Side-chain choices for a minibinder against a LytTR family regulator

A methionine on a β-strand marked this site, with three side chains of the starting binder gathered around it. The target was a LytTR family transcriptional regulator from Lachnospiraceae, possibly a single domain of it, and the binder was 81 residues long. All structures and binding outcomes here were computational estimates, and none was measured.

Target sequence: MSDLLDIKLIIDKACEKLTVTIRNKERNDDVEGVIAAIEAYANKKIPMIPAYFKNSVVMLPQGQIFRLYISNRKVMIRTSGRVYEVRKNLSELEKTLDQDRFVRISQSEIINIRKVKRFDFSAVGTIGVEMENGESTWVARRRVRDVKNVLMKGGSHGSEN

Starting binder: DNYTLAELESILVITLAYYSQNVDPERAYEVNFDNLRNPEFRRMLAAAYRQYGRIRAGESDGREFAALMRALLAKFGTVAN

Backbone model:
């Protein structure tokens, strides 16, 4: 028995969205497993972050975030343009953020590794970070292993995304 | 409805988050909190929130929620995209 599934790919330029059709003799455990896998892939959503600027709210896509940090006892988000306030603490945000892209580098800061221009490993016992927007920061000594693990898993590169 | 101002802020964030992520991800709306004092805004937001509750309960496919939020945001939102 070589294959459990017979998969056929059809490319249709008129198609408006990715469609999955499951054809089987009955709705059994194999069908349920395939549905579950497709739903897991389709439902892997990266939630937007509610962010506040002056007296307004906007939903920020996580891909626009450079840094989340504490300033004057408030949690702030740096984007390419504005700095927003967030009404959650960093520990709560850490659970909501895409853990393949965001890493906590100190008690007071989380960075988006996809927005890092350069990591500097030349300093003993720490990691220097230069963001694509020119801002610089440092990984706390206690966080160096965590940062290295995230970089090994997801890879660090100069991606603009 | 008997929502406090703080509850209305939470309701706005919840409904705006759902709308932005699931209904109209191509547009980002910025909503000023001064609108929470506007009776028409409050009425429309409360109606949208009721439909949001029906979606969460599995009682709605979300079309009524989307229409209500679209109307609210057309009148009171500012498009960022």
């Amino acid at each position: 028995m070589s294959d459990l599934l017979d998969i056929k790919l059809i490319i249709d330029k008129a198609c408006e969205k990715l469609t999955v059709t499951i054809r089987n003799k009955e709705r059994n455990d194999d069908v349920e497993g395939v549905i579950a896998a497709i739903e897991a892939y389709a439902n892997k959503k990266i939630p937007m972050i509610p962010a506040y600027f002056k007296n307004s709210v906007v939903m920020l896509p996580q891909g626009q975030i450079f840094r989340l940090y504490i300033s004057n006892r408030k949690v702030m988000i740096r984007t390419s343009g504005r700095v927003y306030e967030v009404r959650k603490n960093l520990s709560e945000l850490e659970k909501t953020l895409d853990q393949d892209r965001f890493v906590r580098i100190s008690q007071s800061e989380i960075i988006n590794i996809r927005k890092v221009k350069r990591f500097d490993f030349s300093a003993v016992g720490t990691i220097g970070v230069e963001m694509e927007n020119g801002e610089s920061t440092w990984v706390a000594r206690r966080r160096v292993r965590d940062v290295k693990n995230v970089l090994m898993k997801g890879g660090s590169h100069g991606s603009e995304n | 409805d008997n929502y406090t101002l703080a509850e209305l802020e939470s309701i706005l964030v919840i409904t705006l988050a759902y709308y932005s992520q699931n209904v109209d991800p191509e547009r980002a709306y910025e909503v000023n909190f001064d609108n929470l004092r506007n009776p028409e805004f409050r009425r429309m937001l409360a109606a949208a929130y009721r439909q949001y509750g029906r979606i969460r309960a599995g009682e709605s496919d979300g079309r009524e929620f989307a229409a209500l939020m679209r109307a609210l945001l057309a009148k009171f939102g500012t498009v960022a995209n």

Each mutant was made from the baseline, meaning the best design up to that point, and compared with it. All substitutions were in the binder.

1. Gln21Ile replaced a glutamine in helix 1 that lay against the target's Met48 and hydrogen-bonded to its backbone. Predicted affinity held about level, and the baseline was kept. The isoleucine only grazed target Lys44, Pro47 and Met48, which suggested that the lost hydrogen bond had been worth little in this setting.

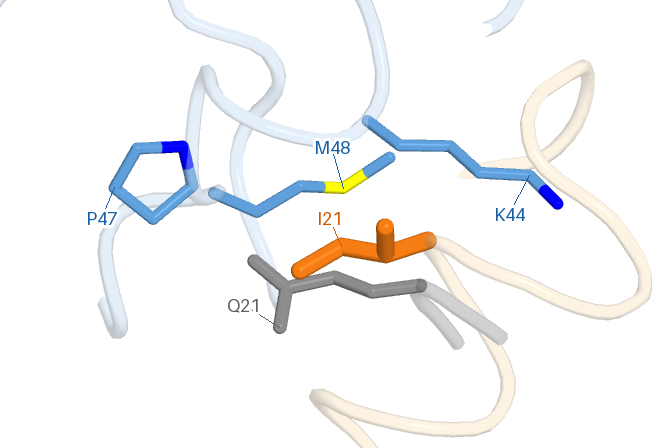
Gln21Ile is shown with the old side chain in gray, the new one in orange, and target Lys44, Pro47 and Met48 in blue. Only one of the repeated predictions is pictured each time, with dashes for its possible hydrogen bonds; a bond that most other predictions lack is treated as absent in the text.

2. Phe33Asn put a small amide in helix 2, where the phenylalanine had rested on target Tyr52, Asn55, Ser56 and Val57 and shared a backbone hydrogen bond with Asn55. By the model, this mutant was less likely to bind, and it was dropped. Only the backbone bond survived, so the asparagine apparently gave nothing in return for the ring's packing.

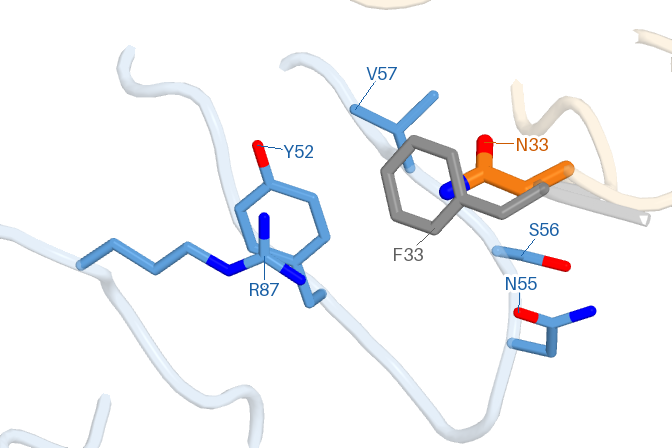
Phe33Asn is shown with target Tyr52, Asn55, Ser56 and Val57.

3. Phe33Tyr added a hydroxyl to the same ring, in its seat on target Tyr52 and Asn55 through Val57. The prediction hardly moved, and Phe33 stayed. Tyrosine preserved the packing on Tyr52 and Val57 and the backbone bond to Asn55, while its hydroxyl found no target partner. The two rings probably did much the same job.

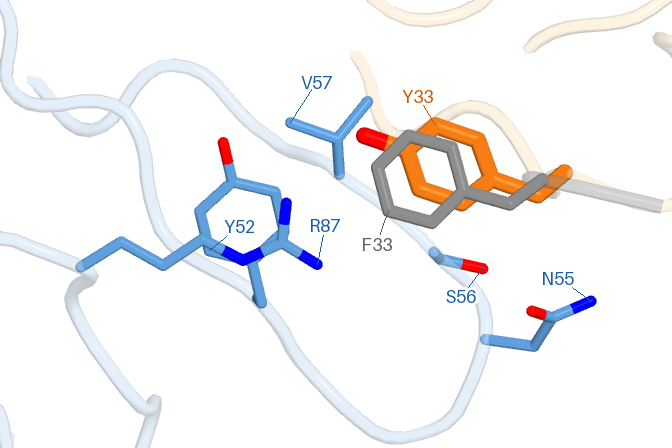
Phe33Tyr appears beside target Tyr52, Asn55, Ser56 and Val57.

4. Phe33Thr exchanged that ring, which spanned four target residues, for a short, β-branched alcohol. The mutant was about as likely to bind as the baseline, by the model, and was not adopted. Threonine kept the backbone bond and made further hydrogen bonds to target Asn55, while binder Glu9 gained one to target Tyr52. These polar contacts may have made up for the lost packing.

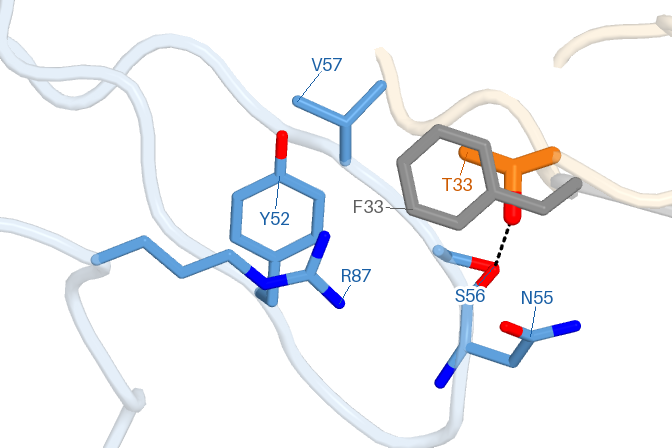
Phe33Thr is drawn with target Tyr52, Asn55, Ser56 and Val57.

5. Val31Gln altered a loop residue whose backbone was hydrogen-bonded to that of target Val57. Predicted affinity fell sharply, so valine was retained. The model could not place this binder reliably, leaving no new contacts to interpret. Glutamine can make the same backbone bond, so one possibility was that valine, which favors extended conformations, had held the loop in shape for it.

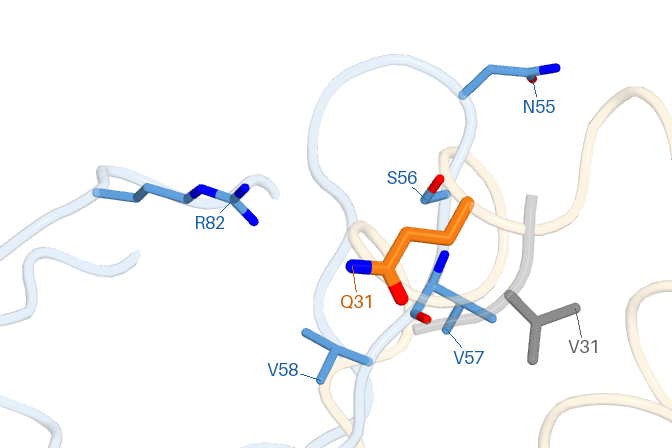
Val31Gln is overlaid on the earlier design's pose, near target Ser56, Val57 and Val58.

6. Leu16Pro changed a helix 1 residue that leaned on target Met59, the methionine marking the site. The model made this mutant far less likely to bind, and it was discarded. Pro16 had no consistent contact with the target. Proline lacks the backbone NH that a helix relies on, so it probably distorted helix 1 as well as removing a nonpolar contact.

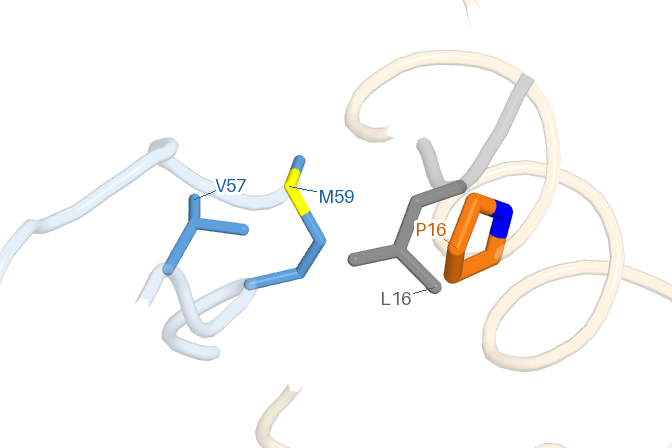
Leu16Pro is shown with target Val57 and Met59.

7. Val13Ile added one carbon to a helix 1 side chain at the edge of contact with target Tyr52, Val57 and Met59. Predicted affinity rose, and this became the baseline. The isoleucine also made only light contact, with target Pro50, Tyr52 and Met59, so the contacts did not explain the gain. Extra nonpolar surface or a better helix propensity may have helped.

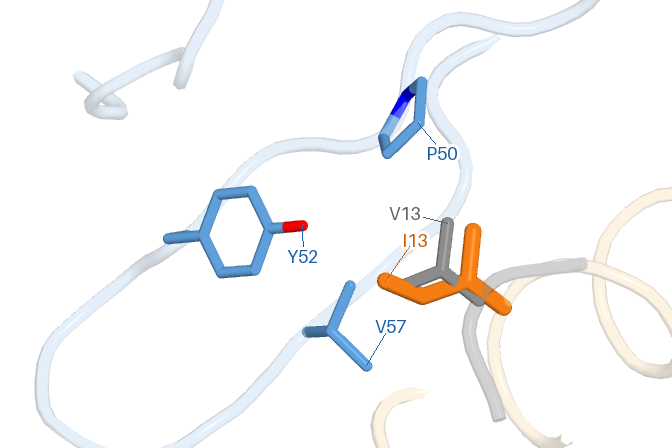
Val13Ile appears with target Pro50, Tyr52 and Val57.

8. Ala17Tyr and Ala80Leu came together. Ala17, in helix 1, had sat against target Met59, and Ala80, in the C-terminal loop, had just reached target Val58. The pair was more likely to bind, by the model, and both were carried forward. Tyr17 spread across target Met48, Pro50 and Met59, Leu80 brushed target Val58, Arg82 and Tyr84, and binder Gln21 gained a hydrogen bond to the backbone of target Ile46. Broader nonpolar coverage was a plausible cause, though neither substitution was tested alone.

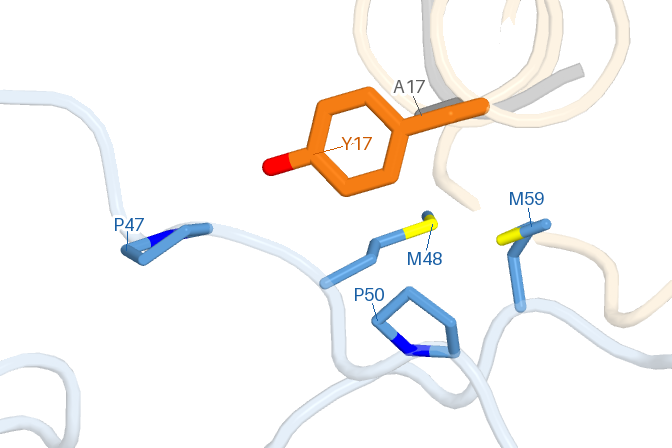
Ala17Tyr is drawn with target Pro47, Met48, Pro50 and Met59.

9. Ile13Arg introduced a positive charge where the isoleucine had by now settled against target Tyr52. There was little change in predicted affinity, and Ile13 remained. The arginine lay on target Met59 but came near the like-charged target Arg87. Elsewhere, binder Leu12 met target Val57, binder Gln21 met target Met48, and binder Tyr17 traded its contact with target Pro50 for a hydrogen bond to the Met48 backbone. Gains and penalties may have cancelled.

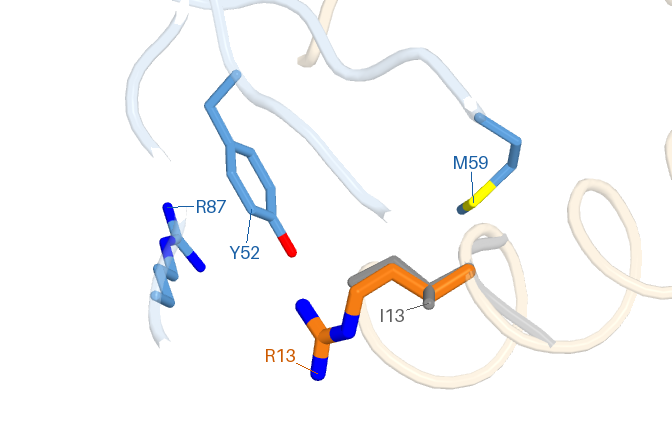
Ile13Arg is shown with target Tyr52, Met59 and Arg87, the old binder overlaid on the new pose.

10. Phe33Ala cut the side chain covering target Tyr52 and Asn55 through Val57 down to a methyl group. Predicted affinity fell, and the baseline stood. Alanine held on to Asn55 alone, through packing and the backbone bond. Although binder Leu12 gained contact with target Val57, binder Ile13 left Tyr52, and binder Asn32 lost its hydrogen bonds to Asn55 and Ser56. Removing the ring with so little compensation seemed to loosen its neighbors too.

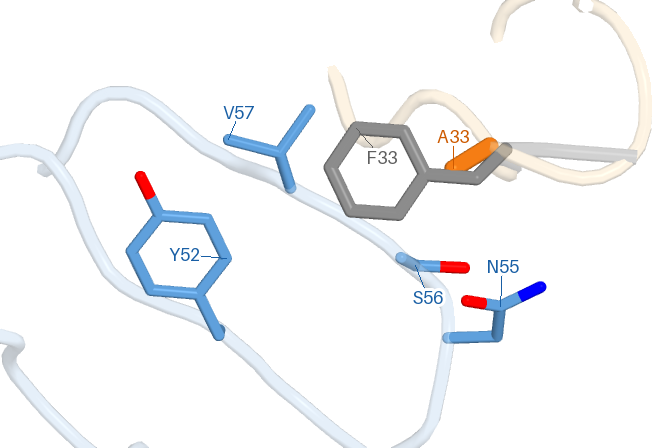
Phe33Ala appears with target Tyr52, Asn55, Ser56 and Val57.

11. Phe33Val removed the same ring from the target's Tyr52 patch, while Asn81Tyr changed the binder's last residue, which had skimmed target Gln64 and Ser80. The model rated binding about equally likely, and neither was kept. Val33 touched target Asn55 and retained the backbone bond, and Tyr81 both packed and hydrogen-bonded with Gln64. Among several shifts elsewhere, the bond from binder Glu9 to target Tyr52 appeared, as it had with threonine. A β-branched residue may have been tolerable at 33, or Tyr81 may have masked a loss.

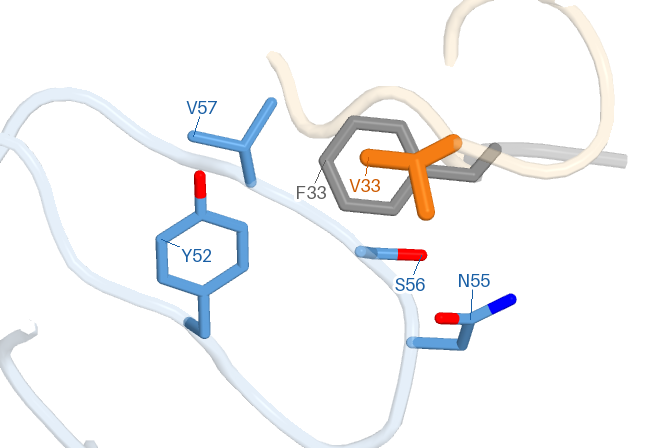
Phe33Val is shown beside target Tyr52, Asn55, Ser56 and Val57.

12. Leu16Met swapped the leucine resting on target Met59 for an unbranched side chain of similar size. Predicted affinity was essentially unchanged, so leucine stayed. Methionine reached target Val57 as well as Met59. Both residues are nonpolar and comfortable in a helix, which likely made them interchangeable here.

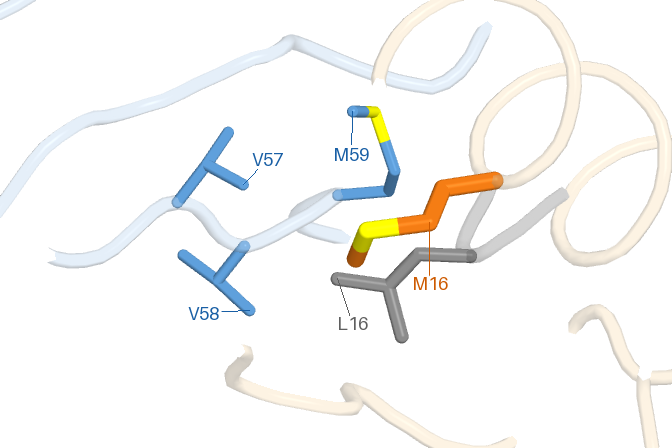
Leu16Met is drawn with target Val57, Val58 and Met59.

13. Ala28Leu enlarged a loop residue that had made glancing contact with target Val58, Met59, Pro61 and Gln64. Binding became more likely, by the model, and the mutant took over as baseline. Leu28 sat against Val58, and binder Ile13 added contacts with target Val57 and Met59. Binder Tyr17 gained a hydrogen bond to the backbone of target Met48 while leaving Pro50, and binder Glu30 lost its hydrogen bond to target Ser56. Closer hydrophobic packing along the strand probably outweighed those losses.

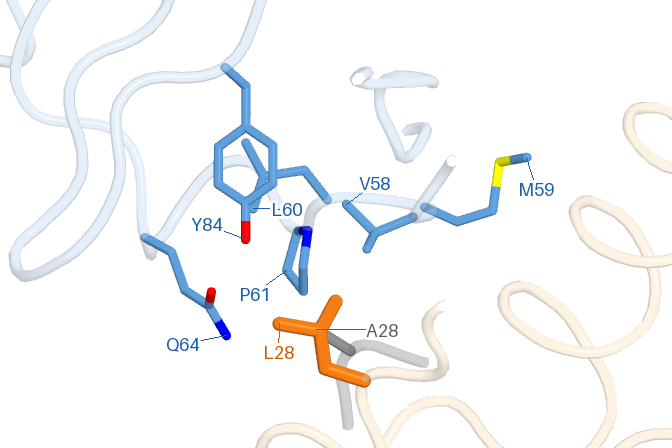
Ala28Leu appears with target Val58, Met59, Pro61 and Gln64.

14. Leu12Trp, in helix 1, was combined with Tyr29Asn, in the loop. Both old residues had been marginal to the interface, Leu12 near target Val57 and Tyr29 near Val57 through Met59. Predicted affinity fell steeply, and both were rejected. No dependable binding arrangement emerged. Tryptophan may have crowded the interface, or losing the tyrosine may have unsettled the loop, but the effects could not be separated.

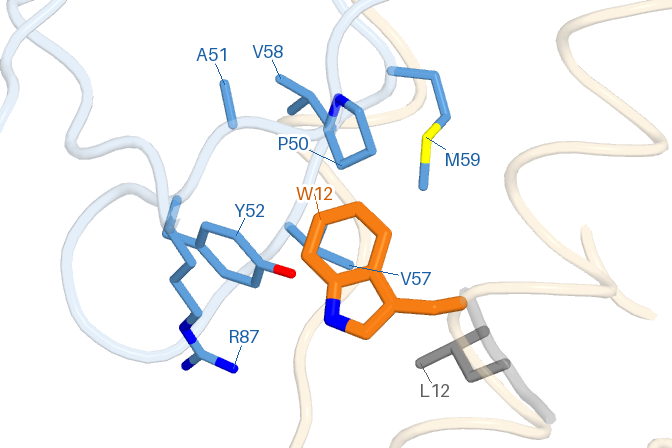
Leu12Trp is overlaid on the earlier design's pose, near target Pro50, Tyr52, Val57 and Met59.

15. Gln21Met replaced a glutamine that by this stage lay on target Pro47, hydrogen-bonded to the backbones of target Ile46 and Met48, and bonded through its own backbone to target Lys45. Predicted affinity stayed about where it was, and Gln21 was kept. Methionine packed along Lys45, Pro47 and Met48, while binder Tyr17 lost its bond to the Met48 backbone. Nonpolar contact apparently stood in for the hydrogen bonds.

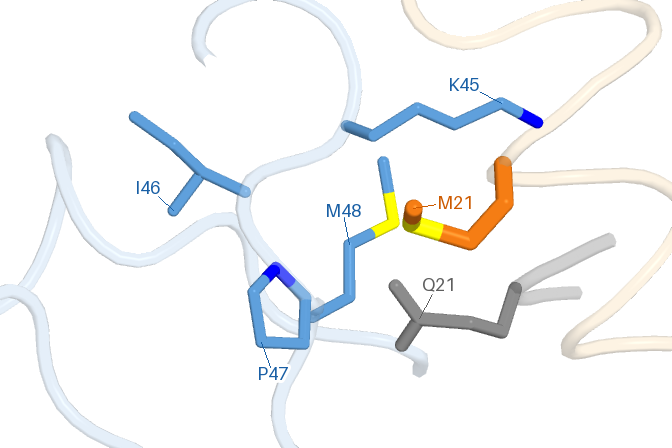
Gln21Met is shown with target Lys45, Ile46, Pro47 and Met48.

16. Ile13Met placed a longer, more flexible chain where isoleucine touched target Tyr52, Val57 and Met59. By the model, it was no more or less likely to bind to any clear degree, and the baseline held. Methionine kept all three contacts and added target Pro50. The cost of ordering a flexible side chain may have offset the extra reach.

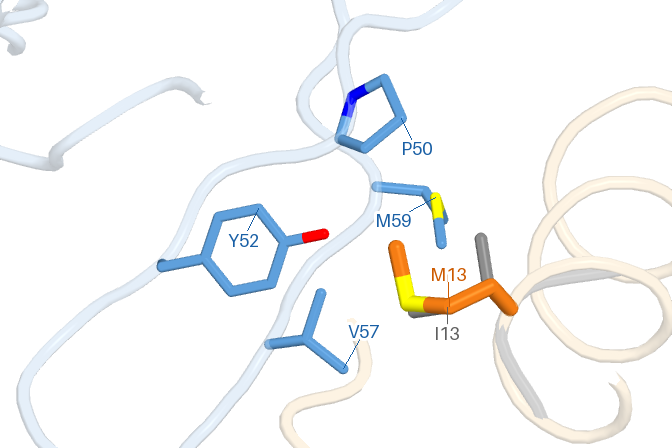
Ile13Met is shown with target Pro50, Tyr52, Val57 and Met59, the old binder overlaid on the new pose.

The best design overall was mutant 13, which carried Val13Ile, Ala17Tyr, Ala28Leu and Ala80Leu. Its predicted affinity was far above that of the start, and its interface was modelled with confidence.

Final binder: DNYTLAELESILIITLYYYSQNVDPERLYEVNFDNLRNPEFRRMLAAAYRQYGRIRAGESDGREFAALMRALLAKFGTVLN

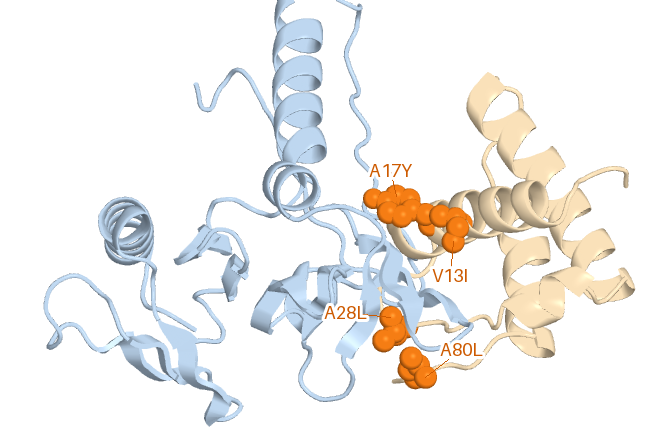
The final complex is shown with the target in pale blue, the binder in pale orange, and the side chains that differ from the start as orange spheres.

Taken together, the predictions favored nonpolar cover for the target's Val57, Val58 and Met59 and for nearby Met48 and Tyr52. On binder helix 1, that meant isoleucine or methionine at 13 (arginine was also tolerated), leucine or methionine at 16, and either glutamine or a nonpolar residue at 21. Leucine was preferred to alanine at 28, facing target Val58. Tyr17, over the two target methionines, and Leu80, against target Arg82, were supported only as a pair.

The favored designs also kept backbone hydrogen bonds from binder Val31 to target Val57 and from binder position 33 to target Asn55. An aromatic ring suited 33, as did threonine with its extra hydrogen bonds. Salt bridges from binder Glu9 and Glu30 to target Arg87 and Arg82, respectively, were present in the final model, though untested by substitution. The predictions argued against alanine or asparagine at 33, and most strongly against proline at 16, glutamine at 31, and Trp12 combined with Asn29.